Scientist: What is the target, and where on it does the binder sit?

Colleague: It is a TetR family transcriptional regulator from Actinomycetes, possibly just one domain of it. The site is a patch of helices and loops with several charged side chains. Every structure and outcome here is computed, with binding predicted in silico rather than measured.

Scientist: Here is the target sequence: MNPAQTTPQQTRQASPHKRADARRNHERVFAAALEVFEEFGLQGTVPQVAERAAVGKATVYRSYPTKDDLVAAVVRHRLAELDRVTAPALAEAEPARAFDTYVILLFENLARDRLLSEALAEGRSTTYTGPLLDRLAALMDAARTAGRIRSDANPLDLRVVLCGMCLQLIYLAERDPARWRRYGELTLQALRP

And here is the starting design, a 63-residue minibinder: NDDIIEAILDYMDKLGEQLDKARRKKNSGGNDAWEQDAIEEEIRELKKKLSYARFLFELYESA

Co-folded model of the target and the binder:
Amino acid sequence: MNPAQTTPQQTRQASPHKRADARRNHERVFAAALEVFEEFGLQGTVPQVAERAAVGKATVYRSYPTKDDLVAAVVRHRLAELDRVTAPALAEAEPARAFDTYVILLFENLARDRLLSEALAEGRSTTYTGPLLDRLAALMDAARTAGRIRSDANPLDLRVVLCGMCLQLIYLAERDPARWRRYGELTLQALRP
Amino acid sequence: NDDIIEAILDYMDKLGEQLDKARRKKNSGGNDAWEQDAIEEEIRELKKKLSYARFLFELYESA
């Protein structure tokens, strides 16, 4: 049954001091997660994040119920960074050029993003990468509607190419951005009408 | 209590390690369809255990 030590007082609220501490701990945990997953990719662990943040494991688990939640938060952050970098170029481009620009920048950045590239290589999980794949599909649809890519290509084709490329390049230990960019360029050539 | 909470957290850590291993096994290649289905079921069961361990953590922490 419920704990015998429950107090009857129900008006307690976290003090401004305790709320500030919780926000500081949350920020420390997230900053540590960025470092751990950059260093270890998907093999990074909650205990490693706790150690890096100099907090107890309970603090990490309060903020992020599972490692999947931590990974999802870091992936969202990486995607927001990519959006900031790509936004000027996308604003100036026709739909096909916006798609081309995004593919090239994404492929280049994946060479340096251990966590995101490993999550894509996993291939069957949309927990971490679903928002990215949805964005690519939307850009691809706009380019196809504008007649800039072949009419028989669909988002699954791009997903297979992207995830397969990540898997193989990681297996080969290839991390040169110029090599990853090249495969983006080849993919765009294959998609031409 | 603190001993029970620490045991729950250690269990969550262990489940996380097992989940990581199962995912690597899923993605290693060479699995036939039966092996792939078995690994996916293992992942589902590990996620259920993790969800329950999280419930216990919250329960004992609030006590």

How do they meet?

Colleague: The binder's first helix runs past the target's P47, K57, A58 and Y61 toward K67, D68, E122 and R124. Its second helix lies against the target's stretch from A58 to T66 and also reaches R124.

Scientist: Take K47→Q/R54→K, both in the second helix. The binder's K47 has no lasting contact, while R54 rests on the target's P65 and hydrogen-bonds to the backbone of Y61. What happens?

Colleague: The modelled interaction gets weaker, so the starting sequence remains the working design. Q47 makes no lasting contact either, and K54 keeps P65 but drops the hydrogen bond. The binder's E40 also loses its salt bridge to the target's R124. Lysine may fit this spot less well, though the two substitutions can't be separated.

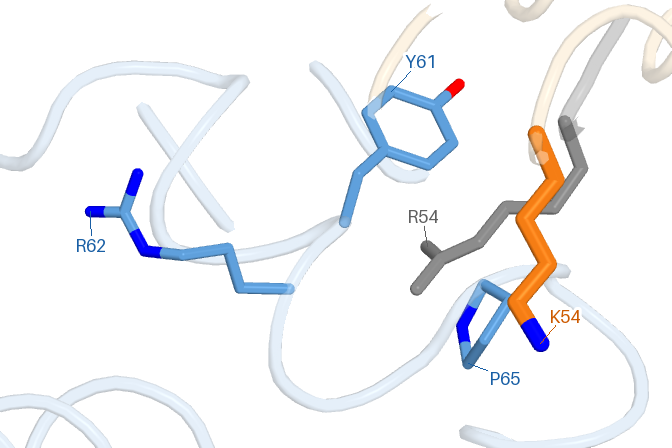
R54→K near the target's Y61, R62 and P65, with the old side chain in gray, the new one in orange and target residues in blue. These views use one predicted model apiece and draw its polar contacts as dashes; the text counts only contacts that most of the models share.

Scientist: What about G16→N/R54→Y? That changes the same arginine, along with a first-helix glycine that has no steady partner.

Colleague: This variant is predicted to bind much more tightly, and it becomes the working design. N16 hydrogen-bonds to the target's Y61 and to the backbone of K67, and it lies against K67 too. Y54 sits on P65 without arginine's hydrogen bond, so that bond is evidently not essential. Asparagine plausibly fills a gap left by glycine, and aromatic rings suit proline surfaces, but neither substitution can take the credit alone.

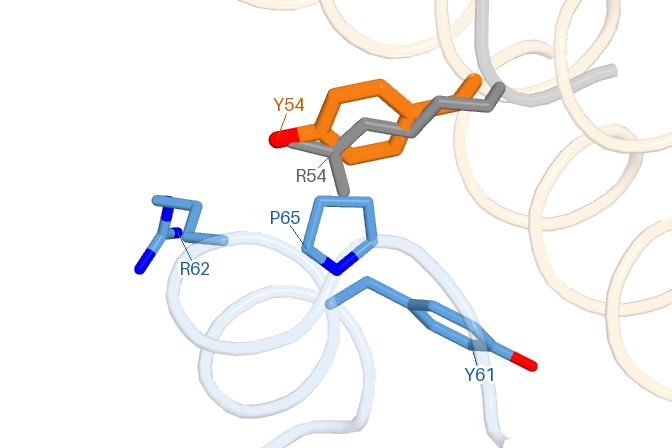
R54→Y beside the target's Y61, R62 and P65.

Scientist: Then N16→E, replacing the asparagine that bridges the target's Y61 and K67?

Colleague: The prediction hardly moves, and N16 stays. E16 keeps the packing and backbone hydrogen bond with K67 but gives up the bond to Y61, while the binder's Y54 picks up one to the Y61 backbone. Reaching K67 may matter more than which polar side chain does it.

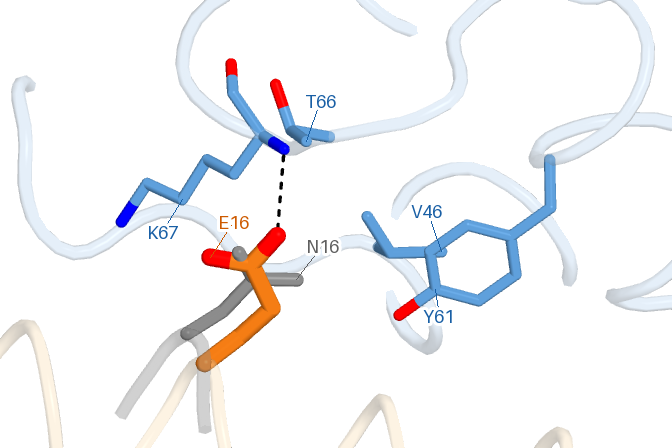
N16→E among the target's V46, Y61, T66 and K67.

Scientist: The binder's D13, in the first helix, touches the target's P47 and K57, forms a salt bridge with K57, and hydrogen-bonds to Y61 through both side chain and backbone. How does D13→M fare?

Colleague: It is strongly disfavored by the calculation. The variant has no reliable placement on the target, so there are no new contacts to read. Methionine lacks a carboxylate, which presumably costs both the charge pairing and the side-chain hydrogen bond.

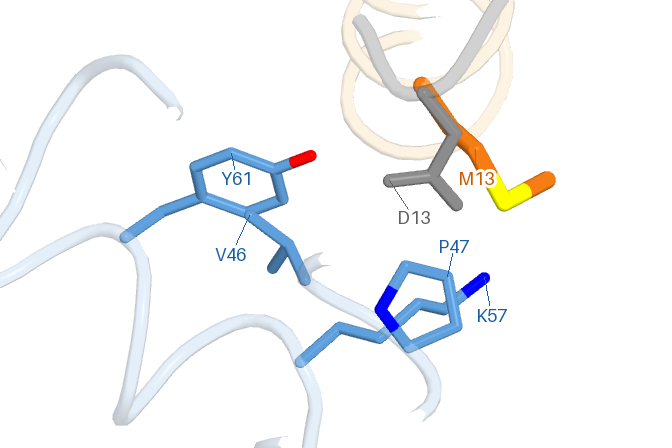
D13→M with the target's V46, P47, K57 and Y61.

Scientist: And M12→Y/D13→V, which changes that aspartate together with the neighboring methionine that leans on the target's Y61?

Colleague: That gives a large predicted loss, again with no trustworthy docked position. Valine cannot supply aspartate's polar contacts, and its branching suits helices poorly. Tyrosine might also crowd the interface, but its share is unknown.

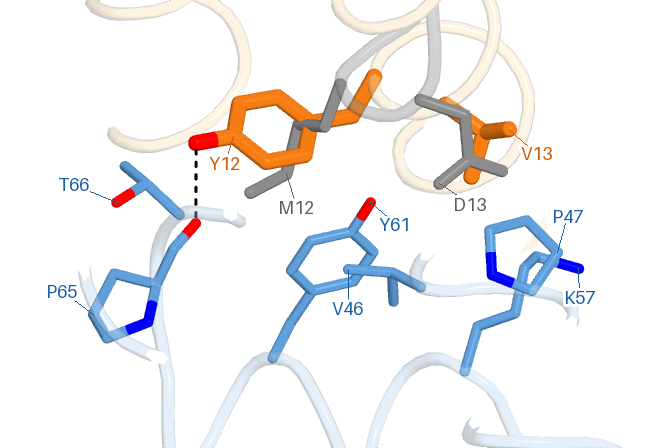
M12→Y/D13→V near the target's V46, P47, K57, Y61, P65 and T66.

Scientist: Consider L9→R/R24→K, both in the first helix. L9 nestles against the target's K57, A58 and Y61, and in the working design R24 hydrogen-bonds to Q43.

Colleague: The pair is predicted to destabilize the complex severely, and no binding arrangement emerges with confidence. I suspect R9, which would put a long, positive side chain into a snug nonpolar contact beside the target's K57. The lysine at 24 is a milder change, though it could contribute.

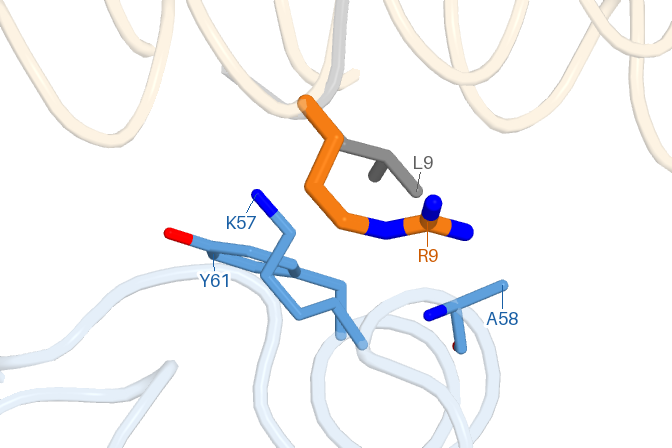
L9→R, with the variant laid onto the earlier design's pose, beside the target's K57, A58 and Y61.

Scientist: What if the substitutions stay hydrophobic, as in M12→L/F57→M? M12 contacts the target's Y61, and F57, in the binder's second helix, covers A58, Y61 and R62.

Colleague: The modelled interaction gets much weaker. L12 and M57 both touch the target's Y61, but M57 misses A58 and R62. The binder's E61 also stops packing against R62, and its E6 loses a salt bridge to the target's K57. A flexible methionine probably can't cover what the flat ring does, although leucine may share the blame.

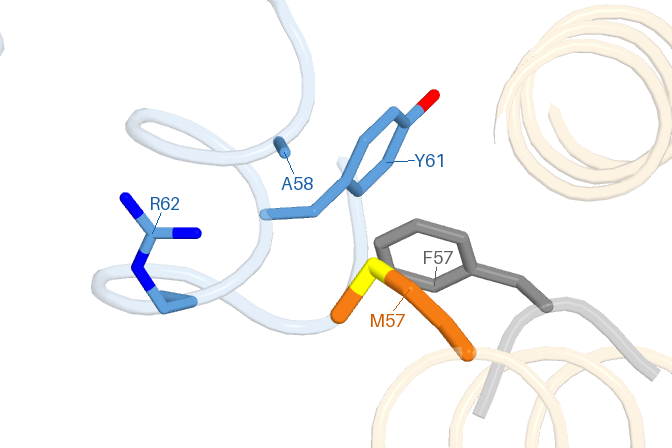
F57→M against the target's A58, Y61 and R62.

Scientist: D13→N keeps about the shape of the aspartate that links the target's K57 and Y61, but removes its charge. What is the result?

Colleague: It is predicted to bind far more weakly. N13 retains only the contact with P47, losing the salt bridge to K57 and the hydrogen bonds to Y61. Size and polarity alone seem insufficient, which points to a need for the negative charge.

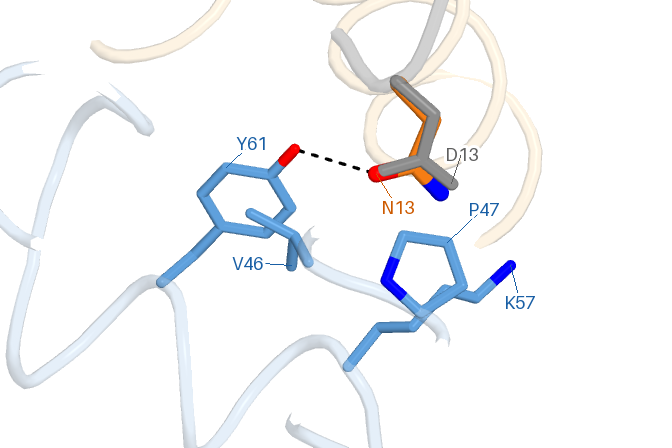
D13→N amid the target's V46, P47, K57 and Y61.

Scientist: What does R24→Y do, given that the arginine hydrogen-bonds to the target's Q43?

Colleague: Predicted binding is essentially unchanged, and the working design keeps R24. Y24 finds no steady partner, so the bond to Q43 looks dispensable. That adds to the suspicion of R9 in the L9→R/R24→K variant.

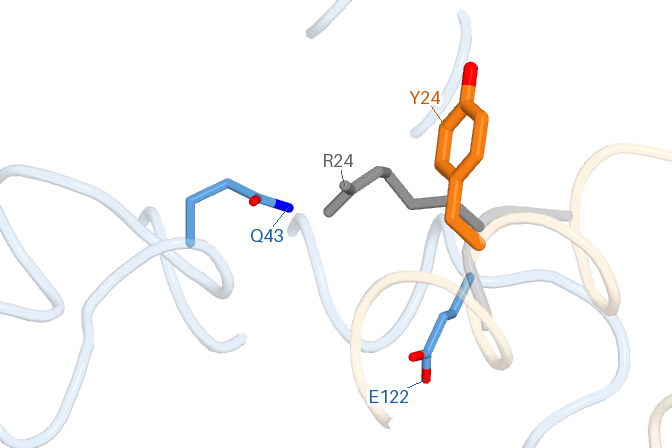
R24→Y near the target's Q43 and E122.

Scientist: Now K14→E/R23→H, in the first helix. K14 has no stable target contact. R23 forms a salt bridge with the target's D68, and also lies against R124, close to its like charge.

Colleague: The calculation favors neither version, so neither substitution is kept. E14 also has no stable contact. H23 gives up D68, but touches E122 and R124 and hydrogen-bonds to R124. The lost attraction may be offset by new contacts and less repulsion.

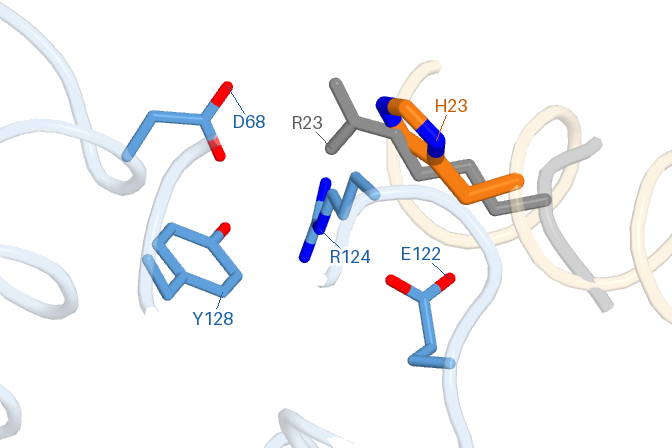
R23→H among the target's D68, E122, R124 and Y128.

Scientist: How about F57→G alone, removing the binder's ring from the target's A58, Y61 and R62?

Colleague: The predicted loss is large, and the binder has no dependable placement. Glycine leaves that surface uncovered and may loosen the helix as well. This fits the idea that losing the ring also hurts in M12→L/F57→M.

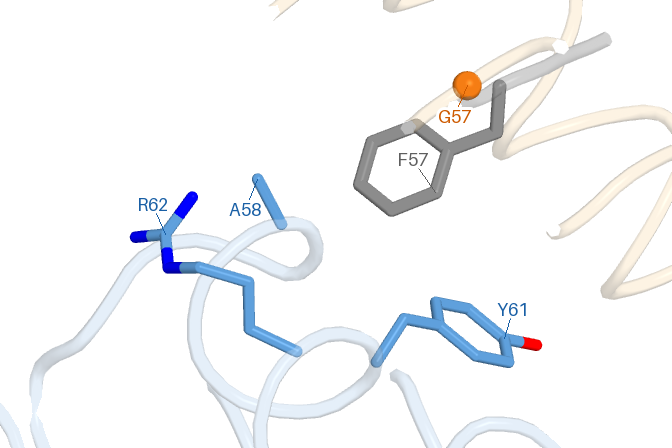
F57→G beside the target's A58, Y61 and R62.

Scientist: D13→E keeps the charge that pairs with the target's K57 and lengthens the side chain that bonds to Y61. How does that compare?

Colleague: It is heavily disfavored by the calculation. E13 still touches P47 and forms the salt bridge, but the hydrogen bonds to Y61 vanish, and the binder's N16 no longer packs against K67. Charge is apparently not enough, and aspartate's shorter reach may be what lets it serve K57 and Y61 together.

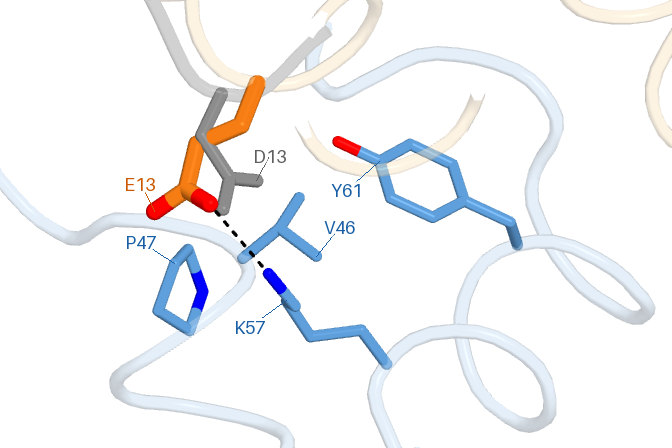
D13→E with the target's V46, P47, K57 and Y61.

Scientist: Next is D13→L/L50→D. It replaces the aspartate between the target's P47, K57 and Y61, plus a second-helix leucine that rests on T66.

Colleague: This variant is predicted to bind much more weakly. L13 packs against V46, P47, K57 and Y61 but makes no polar bonds to them, and D50 only grazes T66. Broader packing seems a poor substitute for aspartate's bonds, though D50 may add to the damage.

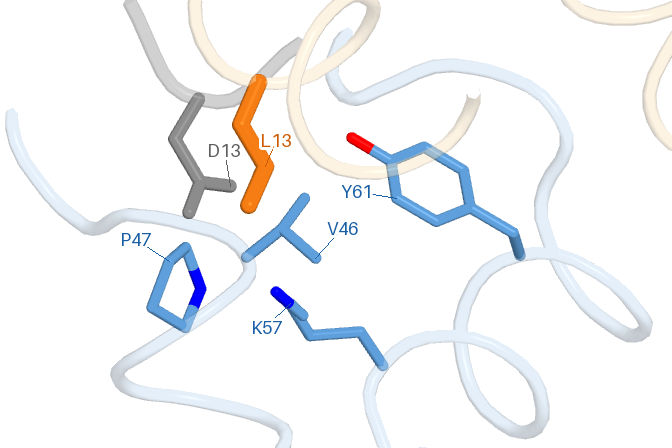
D13→L among the target's V46, P47, K57 and Y61.

Scientist: And R23→E, reversing the charge that sits by the target's D68 and R124?

Colleague: The modelled interaction stays about as strong, and R23 remains. E23 loses the salt bridge to D68 and simply rests against R124. With both an acidic and a basic neighbor, this position may have little to gain from either charge.

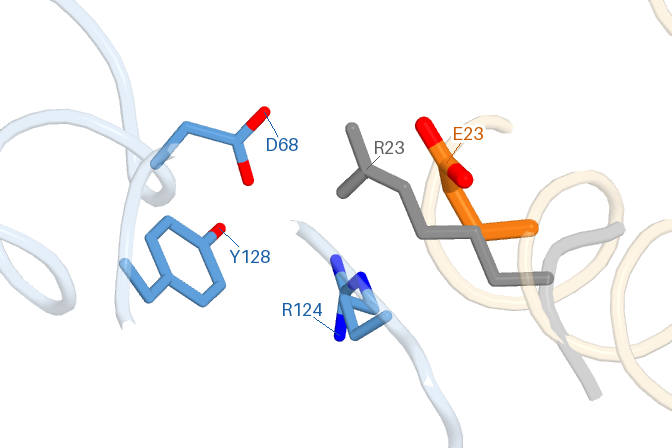
R23→E near the target's D68, R124 and Y128.

Scientist: What about L50→Q, changing only the leucine on the target's T66?

Colleague: That is a predicted gain, and Q50 goes into the working design alongside N16 and Y54. It packs on T66 as leucine does, while the binder's E6 loses its salt bridge to the target's K57, so the contacts don't explain the result. Perhaps a long polar side chain is more comfortable beside threonine.

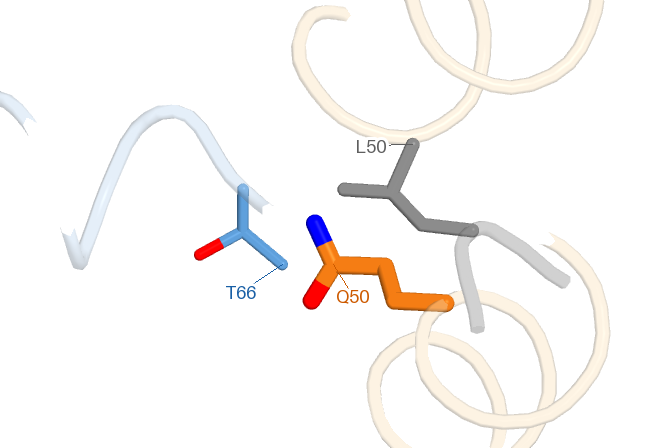
L50→Q against the target's T66.

Scientist: Take D13→Y/A63→M. The aspartate still links the target's K57 and Y61, and A63, at the binder's tail, just brushes T6 and Q10.

Colleague: It is predicted to destabilize the complex greatly. Y13 lies against T45 and P47 and keeps the hydrogen bond from its own backbone to Y61, but loses the salt bridge and the side-chain bond. The binder's L9 also comes off the target's K57. M63 has no lasting contact, making the bulky, uncharged Y13 the likelier cause.

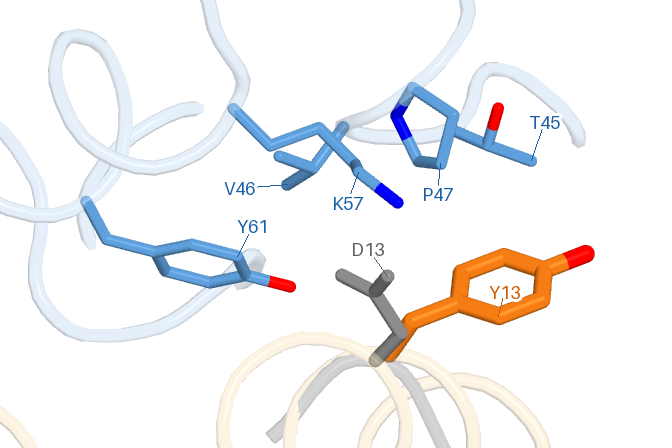
D13→Y amid the target's T45, V46, P47, K57 and Y61.

Scientist: What of A63→S alone, at that light contact with the target's T6 and Q10?

Colleague: There is no appreciable predicted change, so alanine stays. S63 has no steady contact with the target, suggesting that the tail contributes little.

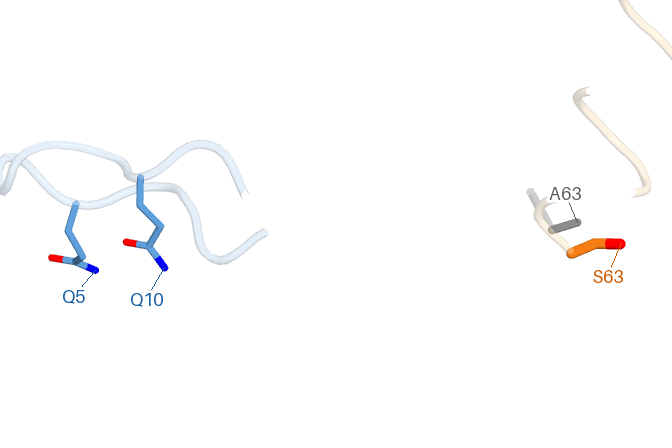
A63→S near the target's Q5 and Q10.

Scientist: And D13→F/R23→Y, replacing the aspartate at the target's K57 and Y61 and the arginine at D68 and R124?

Colleague: The modelled interaction gets far weaker. F13 touches T45 and P47 with no polar bonds, the binder's L9 again leaves the target's K57, and Y23 keeps only the packing with R124. Since position 23 tolerates other replacements, losing D13 is the probable cause.

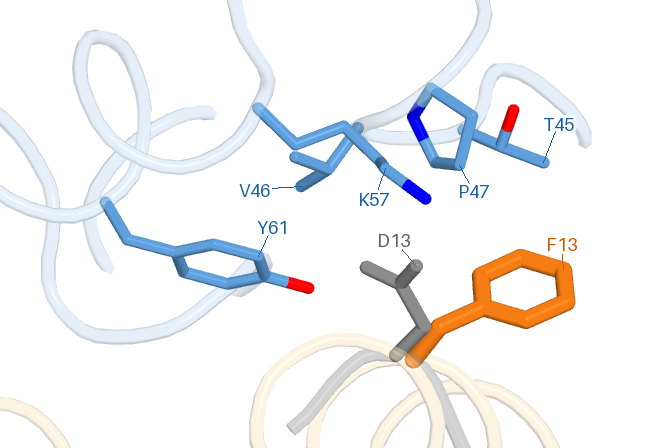
D13→F beside the target's T45, V46, P47, K57 and Y61.

Scientist: Which design comes out best overall?

Colleague: The one carrying G16→N/L50→Q/R54→Y. It is predicted to bind much more tightly than the starting design, and its interface is modelled with confidence. Its sequence is: NDDIIEAILDYMDKLNEQLDKARRKKNSGGNDAWEQDAIEEEIRELKKKQSYAYFLFELYESA

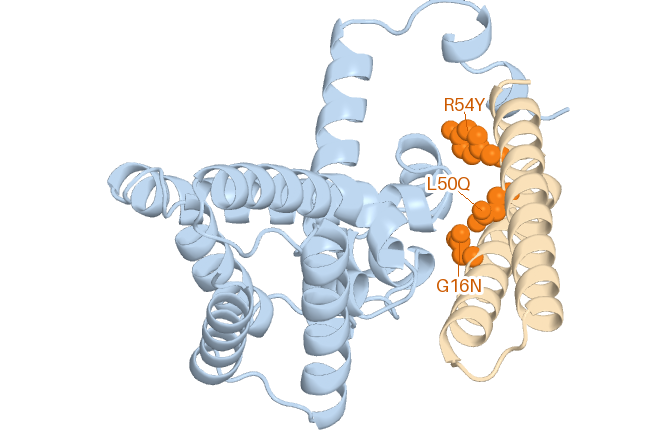
The whole final complex, with the target in pale blue, the binder in pale orange and the side chains that differ from the start as orange spheres.

Scientist: So what does this target want from a binder?

Colleague: The predictions favor a close fit around the target's Y61. The clearest preference is for aspartate at binder position 13, pairing with the target's K57 while hydrogen-bonding to Y61. Every variant that replaces it suffers a large predicted loss, even with asparagine or glutamate. They also favor the binder's F57 ring over the target's A58, Y61 and R62, and, on evidence from paired substitutions only, nonpolar L9 and M12 nearby.

Around that core, the calculation prefers asparagine or glutamate at binder position 16 reaching the target's K67, together with Y54 on P65, and Q50 on T66. Binder positions 14, 23, 24 and 63 look tolerant. It argues against changing the length or charge of D13, stripping the ring from F57 and, less certainly, putting a positive side chain at position 9.